Researcher: The target is a LuxR family transcriptional regulator from Spirosoma, possibly just one domain of it.

Target sequence: MMQLPARLPVDGQYMTPRESEIVWLYAQGLSATQIAERLNVSSKTINRHCENIRARFGLRGYHALLQFALKIRPELEKWVNSPIKMGKLAY

Starting minibinder sequence: MKPKYEIEVEQLGENYYEIVLVMENVSEEIVEEIKSRLKAPEYQPLEADPYPVKFGDVLGISVELFSKKNVEIMEKIVKEIVKEVLQ

Here is the predicted structure of the unmutated complex.
Amino acid sequence: MMQLPARLPVDGQYMTPRESEIVWLYAQGLSATQIAERLNVSSKTINRHCENIRARFGLRGYHALLQFALKIRPELEKWVNSPIKMGKLAY
Amino acid sequence: MKPKYEIEVEQLGENYYEIVLVMENVSEEIVEEIKSRLKAPEYQPLEADPYPVKFGDVLGISVELFSKKNVEIMEKIVKEIVKEVLQ
Repeated sequence: MMQLPARLPVDGQYMTPRESEIVWLYAQGLSATQIAERLNVSSKTINRHCENIRARFGLRGYHALLQFALKIRPELEKWVNSPIKMGKLAY
Repeated sequence: MKPKYEIEVEQLGENYYEIVLVMENVSEEIVEEIKSRLKAPEYQPLEADPYPVKFGDVLGISVELFSKKNVEIMEKIVKEIVKEVLQ
């Protein structure tokens, strides 16, 4: 059976490693445009991810995604620094 | 040791899909080669978001996509590229 990539559990749901990376960068103060540049993807791709994150966690309002990112920042810090590679990118 | 791979497709939500390519006995250079091919300009209309993943000693690529039609197309592309690169 294939072993799936690590996902970050949040509020009884999960985020993919890419979603976790995007939310982490929002918590660092980057705009969607800056995140797209950082990850070498289009801004449309970032917006798609954000739409999915908002829908999954019921986030409504202009600042809700940033508020969410700041709320879960301790879990994101554990994910980023995990020695077991729980979704860290292996570039 | 011979490279091995598996591909799995999962729906993550409405209009949200993931193709996961998992490979054993491959180098990080191989992973980057496959990712580079997946980002070729001719595939940009599919709006695929490939990124490398690492899970213990297993390397892979996750490709996130936002429509079922594009997933079906991208899955075929992933299979073709993997077979070419891992031959």

The structures here are models, so every effect on binding is a prediction rather than a measurement.

What happens with the binder edits Glu28Gly, Glu47Met and Val53Glu?

Modeller: They bring a large predicted loss, and the binder no longer settles reliably on the target. Methionine cannot keep the salt bridges from loop residue Glu47 to the target's Lys44 and Arg48, while glutamate puts a charge where Val53 rests on the target's Pro5. Glycine may also weaken the first helix. Any of these could contribute.

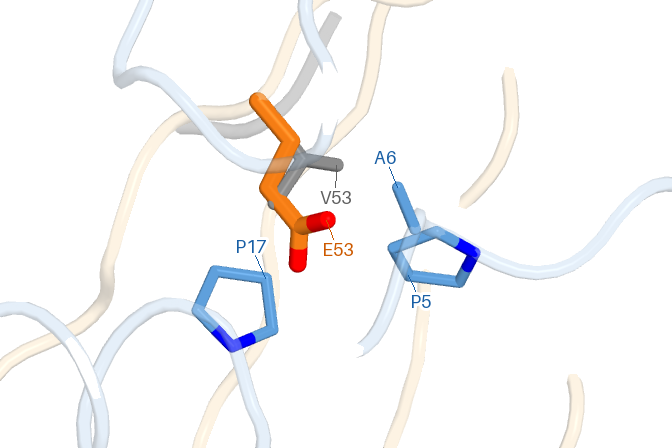
Val53Glu overlaid on the earlier pose, with the old side chain gray, the new one orange, and target residues Pro5, Ala6 and Pro17 blue. These views use one predicted model apiece and draw its polar contacts as dashes; the description keeps to bonds found in a majority of the models.

Researcher: What about Glu47Asp with Tyr51Gln?

Modeller: This pair is expected to reduce affinity sharply, leaving no dependable binding position. Aspartate keeps the charge at 47 but has less reach. Glutamine removes the third-strand ring that lies against the target's Pro17 and Arg18 and hydrogen-bonds to the Arg18 backbone.

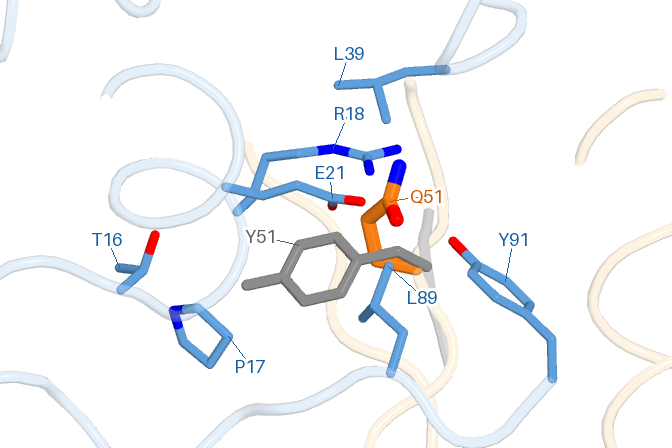
Tyr51Gln overlaid on the earlier pose, near target Thr16, Pro17 and Arg18.

Researcher: And Asp49Ser with Tyr51Leu?

Modeller: The predicted loss is large, and the placement is uncertain. Both original residues engage the target's Arg18, Asp49 through a salt bridge. Serine lacks the charge and leucine lacks tyrosine's ring and hydroxyl, so the hold on that arginine probably suffers from both sides.

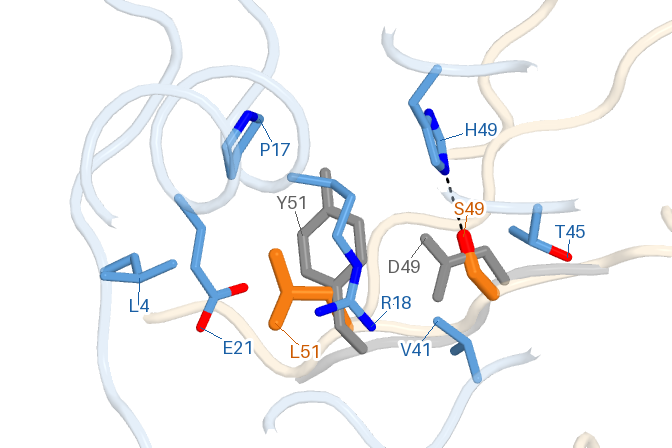
Asp49Ser and Tyr51Leu beside target Pro17, Arg18, Thr45 and His49.

Researcher: How do Ile7Tyr, Glu28Trp, Glu32Leu and Tyr51Met fare?

Modeller: They are expected to reduce affinity greatly, with no clear arrangement of the complex. Ile7 only grazes the target's Met2, and the two helix glutamates have no lasting target contact. That makes Tyr51 the natural suspect, although the other edits could disturb the binder's fold.

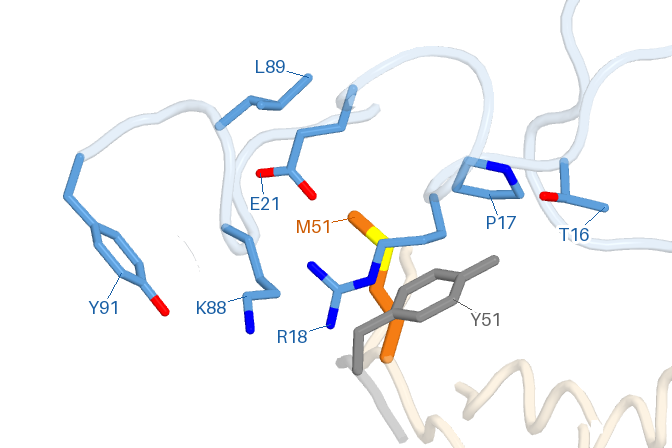
Tyr51Met near target Pro17, Arg18 and Leu89.

Researcher: What comes of Glu47Trp, Asp49Gln, Phe55Asn and Phe66Tyr?

Modeller: A large predicted loss, without a trustworthy pose. The design gives up the acids paired with the target's Lys44, Arg48 and Arg18, a plausible cause on such a positive surface. It also removes the Phe55 ring from the target's Gln3 and adds a hydroxyl to Phe66, which lies against the target's Arg48 and His49.

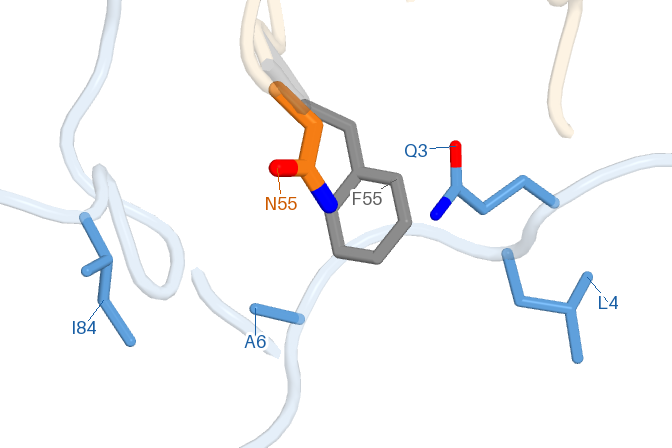
Phe55Asn overlaid on the earlier pose, near target Gln3, Leu4 and Ala6.

Researcher: Take Glu10Asp, Val22Thr, Asp49Gly and Phe66Met.

Modeller: Together they are expected to reduce affinity steeply, and the binder's position becomes unclear. The edits shorten the acid paired with the target's Arg7, add polarity against its Met2, and delete the side chain bridging to its Arg18. Loop residue 66 also loses its ring. The effects cannot be separated.

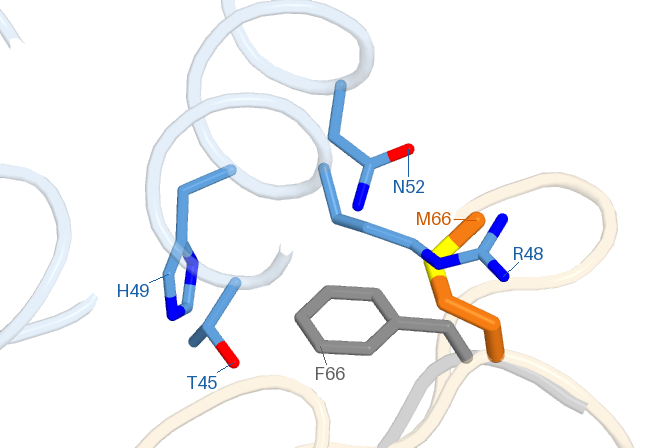
Phe66Met overlaid on the earlier pose, near target Thr45, Arg48 and His49.

Researcher: What do Glu6Ala, Tyr51Trp and Pro52Ala do?

Modeller: The result is a large predicted loss, with no convincing fit. Alanine cannot make the first-strand hydrogen bond from Glu6 to the backbone of the target's Met2. Tryptophan stays aromatic but is bulkier and lacks tyrosine's hydroxyl. Pro52 has little contact, though it may shape its strand.

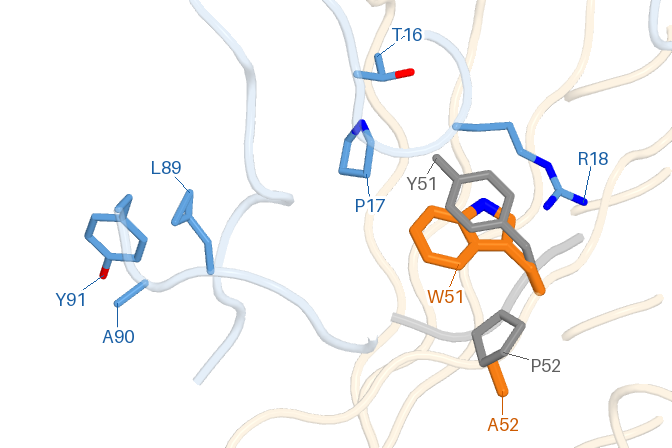
Tyr51Trp and Pro52Ala near target Pro17, Arg18, Ala90 and Tyr91.

Researcher: How about Glu18Arg, Glu47Asp and Glu64Met?

Modeller: These give a predicted loss, and the pose is again unreliable. The binder's Glu18 forms a salt bridge with the target's Arg7, so reversing its charge probably introduces repulsion. Methionine cannot reproduce the hydrogen bond from Glu64 to the target's Thr16, and the acid at 47 is shortened. The starting sequence remains the working design.

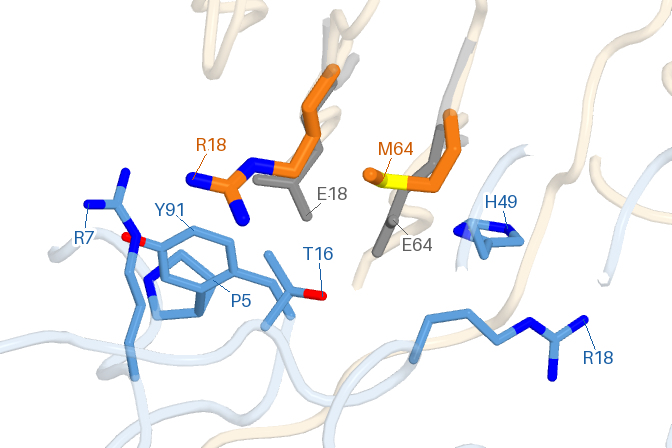
Glu18Arg and Glu64Met near target Arg7, Thr16 and His49.

Researcher: What happens with Glu32Lys, Phe55Gln and Glu64His?

Modeller: They bring a large predicted gain, and this becomes the working design. On the fourth strand, His64 keeps the hydrogen bond to the target's Thr16 and the contact with its His49, and now also lies against its Arg18. Gln55 touches the target's Gln3 as phenylalanine does, while Lys32 has no lasting contact. Elsewhere, the binder's Tyr16 gains a hydrogen bond and packing with the target's His49, and the binder's Leu12 backbone bonds to the target's Arg56. This suggests closer seating overall, though no single edit can take the credit.

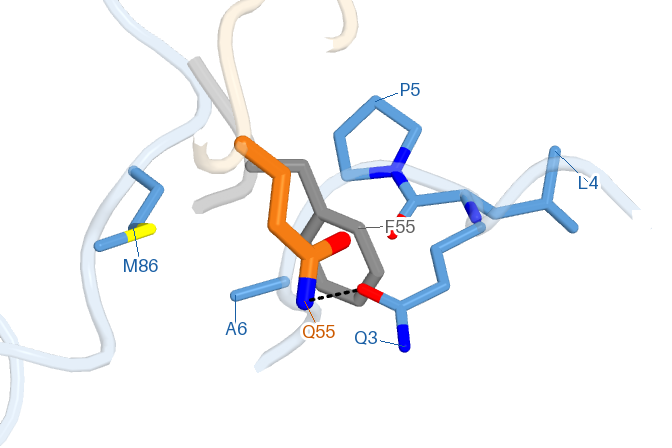
Phe55Gln near target Gln3, Leu4, Pro5 and Ala6.

Researcher: And Pro50Leu, Pro52Asp, Val58Ala and Phe66Val?

Modeller: Against the working design, they are expected to reduce affinity heavily, and no clear pose emerges. Pro52 now rests on the target's Leu89 and Tyr91, an unpromising place for a charge. Valine probably covers less of the target's Thr45, Arg48 and His49 than Phe66 does. Pro50 and Val58 make only glancing contacts.

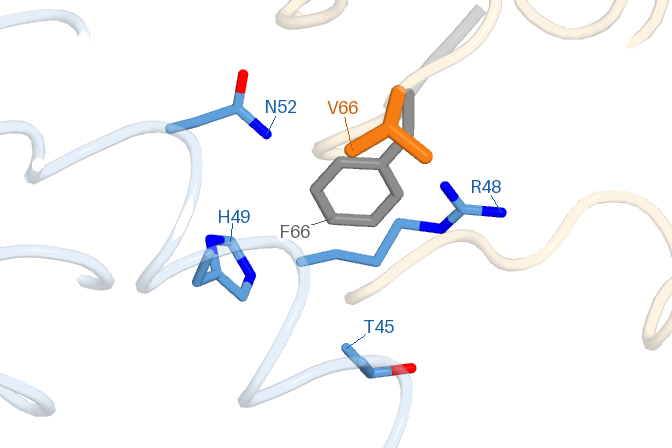
Phe66Val overlaid on the earlier pose, near target Thr45, Arg48 and His49.

Researcher: What about Tyr5Lys, Glu47Met and Lys54Arg?

Modeller: The predicted loss is large, with the binder's placement in doubt. Methionine again removes the charge paired with the target's Lys44 and Arg48, a likely contributor. Tyr5 only brushes the target's Met2. Lys54 touches the target's Leu89 and makes a backbone hydrogen bond with its Gly87, which a bulkier arginine might disturb.

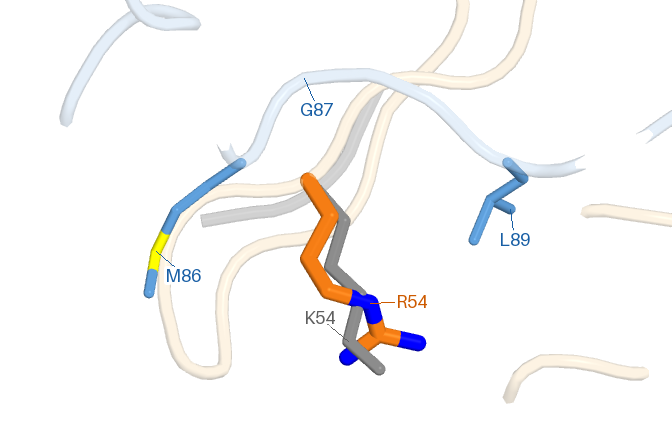
Lys54Arg overlaid on the earlier pose, near target Met86, Gly87 and Leu89.

Researcher: How do Glu8Phe, Glu24Lys, Glu42Lys and Ser62Gly compare?

Modeller: They are expected to enhance affinity, and all four enter the working design. On the first strand, Phe8 packs against the target's Leu4, which glutamate scarcely reaches, and a nonpolar ring plausibly suits that leucine better. Lys24 keeps the contact with the target's Met2, while Lys42 and Gly62 make no lasting contact. The binder's Gln55 also settles against the target's Pro5 and Ile84.

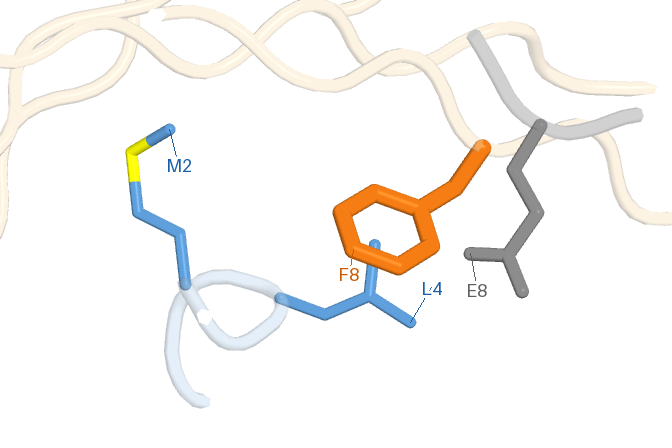
Glu8Phe beside target Met2 and Leu4.

Researcher: Consider Asn15Lys, Asp49Ser and Leu59Lys.

Modeller: That design shows a predicted loss. Ser49 hydrogen-bonds to the target's Arg18 and His49, but gives up aspartate's salt bridge and its packing on the target's Thr45. The binder's Leu12 also leaves the target's Thr16. Positions 15 and 59 have little or no contact either way, so the likeliest reading is that a neutral hydrogen bond cannot replace the charge pair.

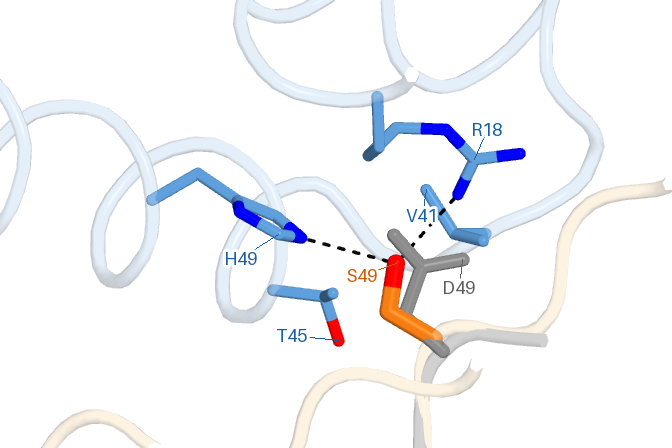
Asp49Ser beside target Arg18, Thr45 and His49.

Researcher: What comes of Pro50Ala with Lys54Ser?

Modeller: A predicted gain, so both join the working design. By now Lys54 only skims the target's loop from Pro83 to Leu89, whereas Ser54 forms a backbone-to-backbone hydrogen bond with the target's Lys85. A small, neutral side chain may let the chains approach more closely. The binder's Tyr51 adds packing on the target's Met86, although the binder's Lys39 loses its bond to the target's Asn40 backbone. Ala50, like proline, hardly contacts the target's Arg18, but could help by relaxing the strand.

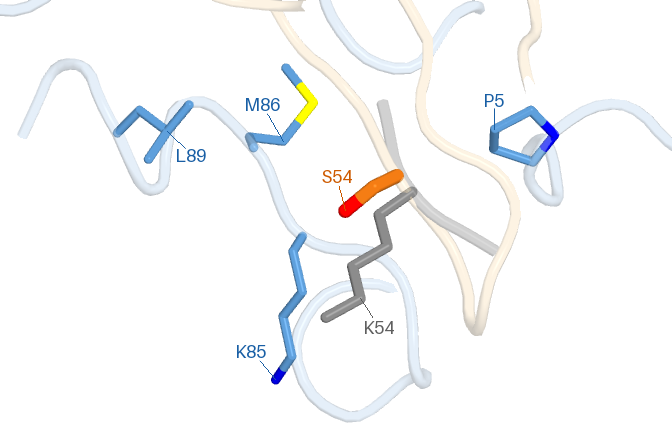
Lys54Ser near target Lys85, Met86 and Leu89.

Researcher: And Phe8Leu, Glu14Asp and Tyr16Phe?

Modeller: These are expected to reduce affinity substantially. Without its hydroxyl, second-strand residue 16 loses the hydrogen bonds to the target's Glu19 and His49, and it also stops touching the target's Arg56. The binder's Leu12 loses its hold on the target's Thr16 and Arg56. Leu8 keeps the target's Leu4 but misses its Met1, and position 14 stays peripheral. The hydroxyl looks important, though its effect is not isolated.

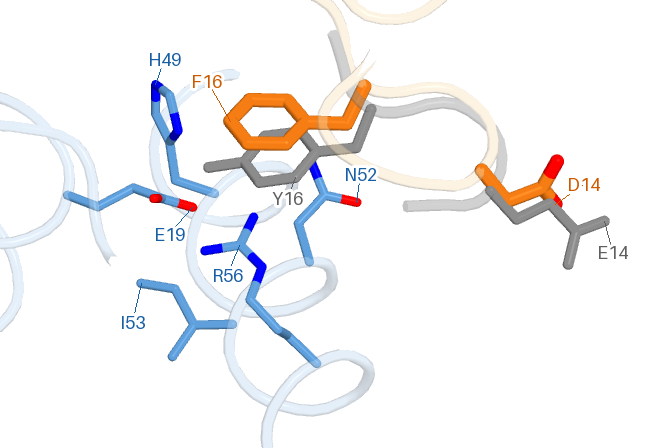
Tyr16Phe and Glu14Asp near target Glu19, His49, Asn52 and Arg56.

Researcher: What do Val20Ile, Val53Ile and Phe66Asn do?

Modeller: They amount to a predicted loss. Ile20 adds the target's Pro5 to its contact with the target's Leu4. Ile53, however, keeps only that proline and loses the target's Pro17 and Met86, hinting that valine's size fits better. Asn66 still touches the target's Arg48 but no longer its His49.

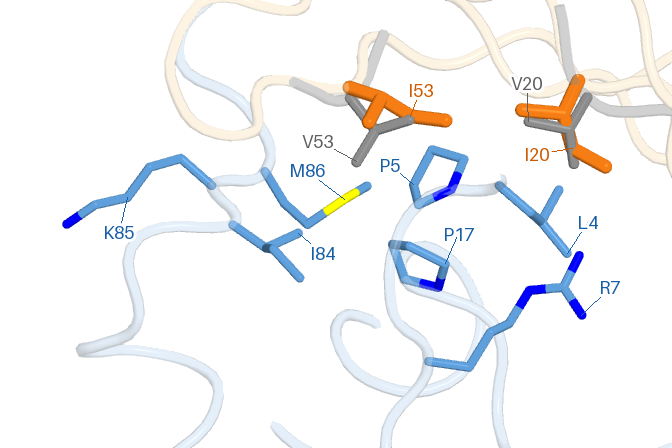
Val53Ile and Val20Ile near target Leu4, Pro5, Pro17 and Met86.

Researcher: How about Phe8Lys, Ser54Lys, Gln55Asn and Leu65Val?

Modeller: The combination is expected to reduce affinity. Restoring lysine at 54 comes with loss of the backbone bond to the target's Lys85, and the binder's Tyr51 leaves the target's Met86. The shorter Asn55 bonds to the backbone of the target's Leu4 instead of Ala6, and keeps its Ile84 but loses its Pro5 and Pro83. Lys8 misses the target's Met1, while position 65 stays out of the interface.

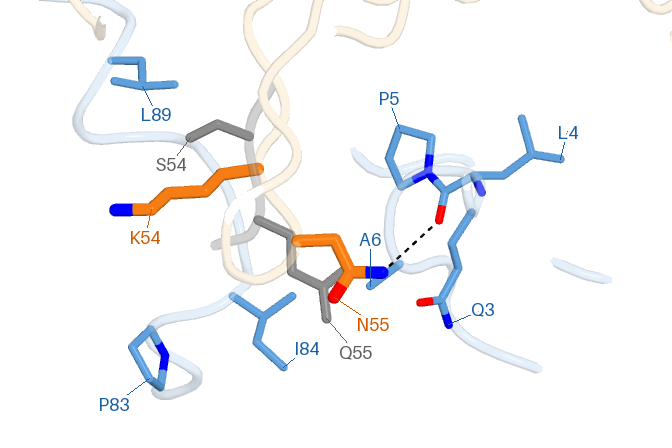
Gln55Asn and Ser54Lys near target Leu4, Pro5, Ala6, Pro83 and Ile84.

Researcher: What happens with Glu6Asp and Phe66Ala?

Modeller: They produce a large predicted loss. Asp6 keeps the packing and backbone hydrogen bond with the target's Met2 but no longer reaches its Met1. Ala66 retains the target's Arg48 and loses its His49, as asparagine does. The missing ring is a plausible cause, though shortening residue 6 may contribute.

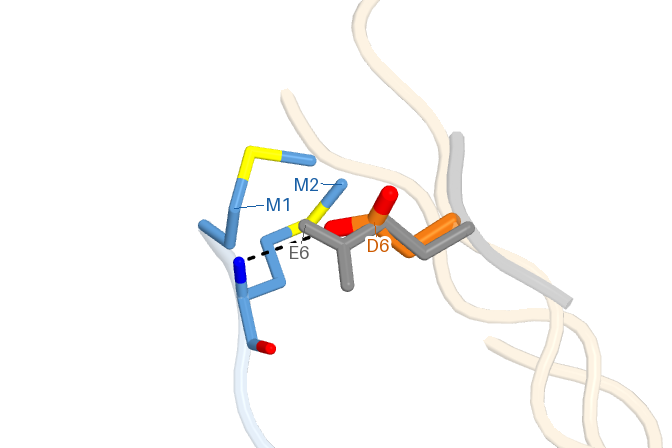
Glu6Asp beside target Met1 and Met2.

Researcher: Which design is best overall?

Modeller: The working design after Pro50Ala and Lys54Ser, with a confidently modelled interface and a large predicted gain over the start. It also carries Glu8Phe, Glu24Lys, Glu32Lys, Glu42Lys, Phe55Gln, Ser62Gly and Glu64His.

Its sequence is: MKPKYEIFVEQLGENYYEIVLVMKNVSEEIVKEIKSRLKAPKYQPLEADAYPVSQGDVLGIGVHLFSKKNVEIMEKIVKEIVKEVLQ

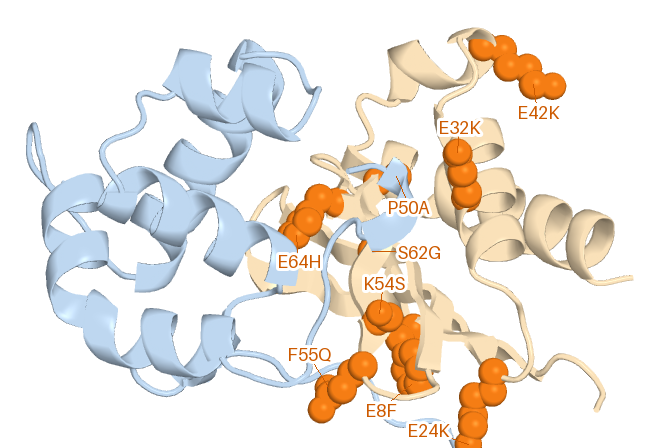
The whole final complex, with the target pale blue, the binder pale orange, and side chains that differ from the start as orange spheres.

Researcher: So what does this target want from a binder?

Modeller: Every design combines edits, so individual preferences are inferences. The predictions favor acids facing the target's positive residues: Glu47 for Lys44 and Arg48, Asp49 for Arg18, and Glu10 and Glu18 for Arg7.

They also favor rings around the target's helices. The binder's Tyr51 covers the target's Pro17 and Arg18, while the binder's Tyr16, His64 and Phe66 surround the target's His49, with Tyr16 and His64 supplying hydrogen bonds too.

Along the target's N-terminal stretch, the binder's Phe8, Val20, Val22 and Val53 provide nonpolar packing, and its Glu6 and Gln55 bond to the backbone. A small residue at binder position 54 appears to suit the target's loop at Lys85.

The predictions argue against neutralizing, shortening or reversing those acids, replacing Tyr51 or Phe66, removing the hydroxyl of Tyr16, and putting charge or extra bulk at binder position 53.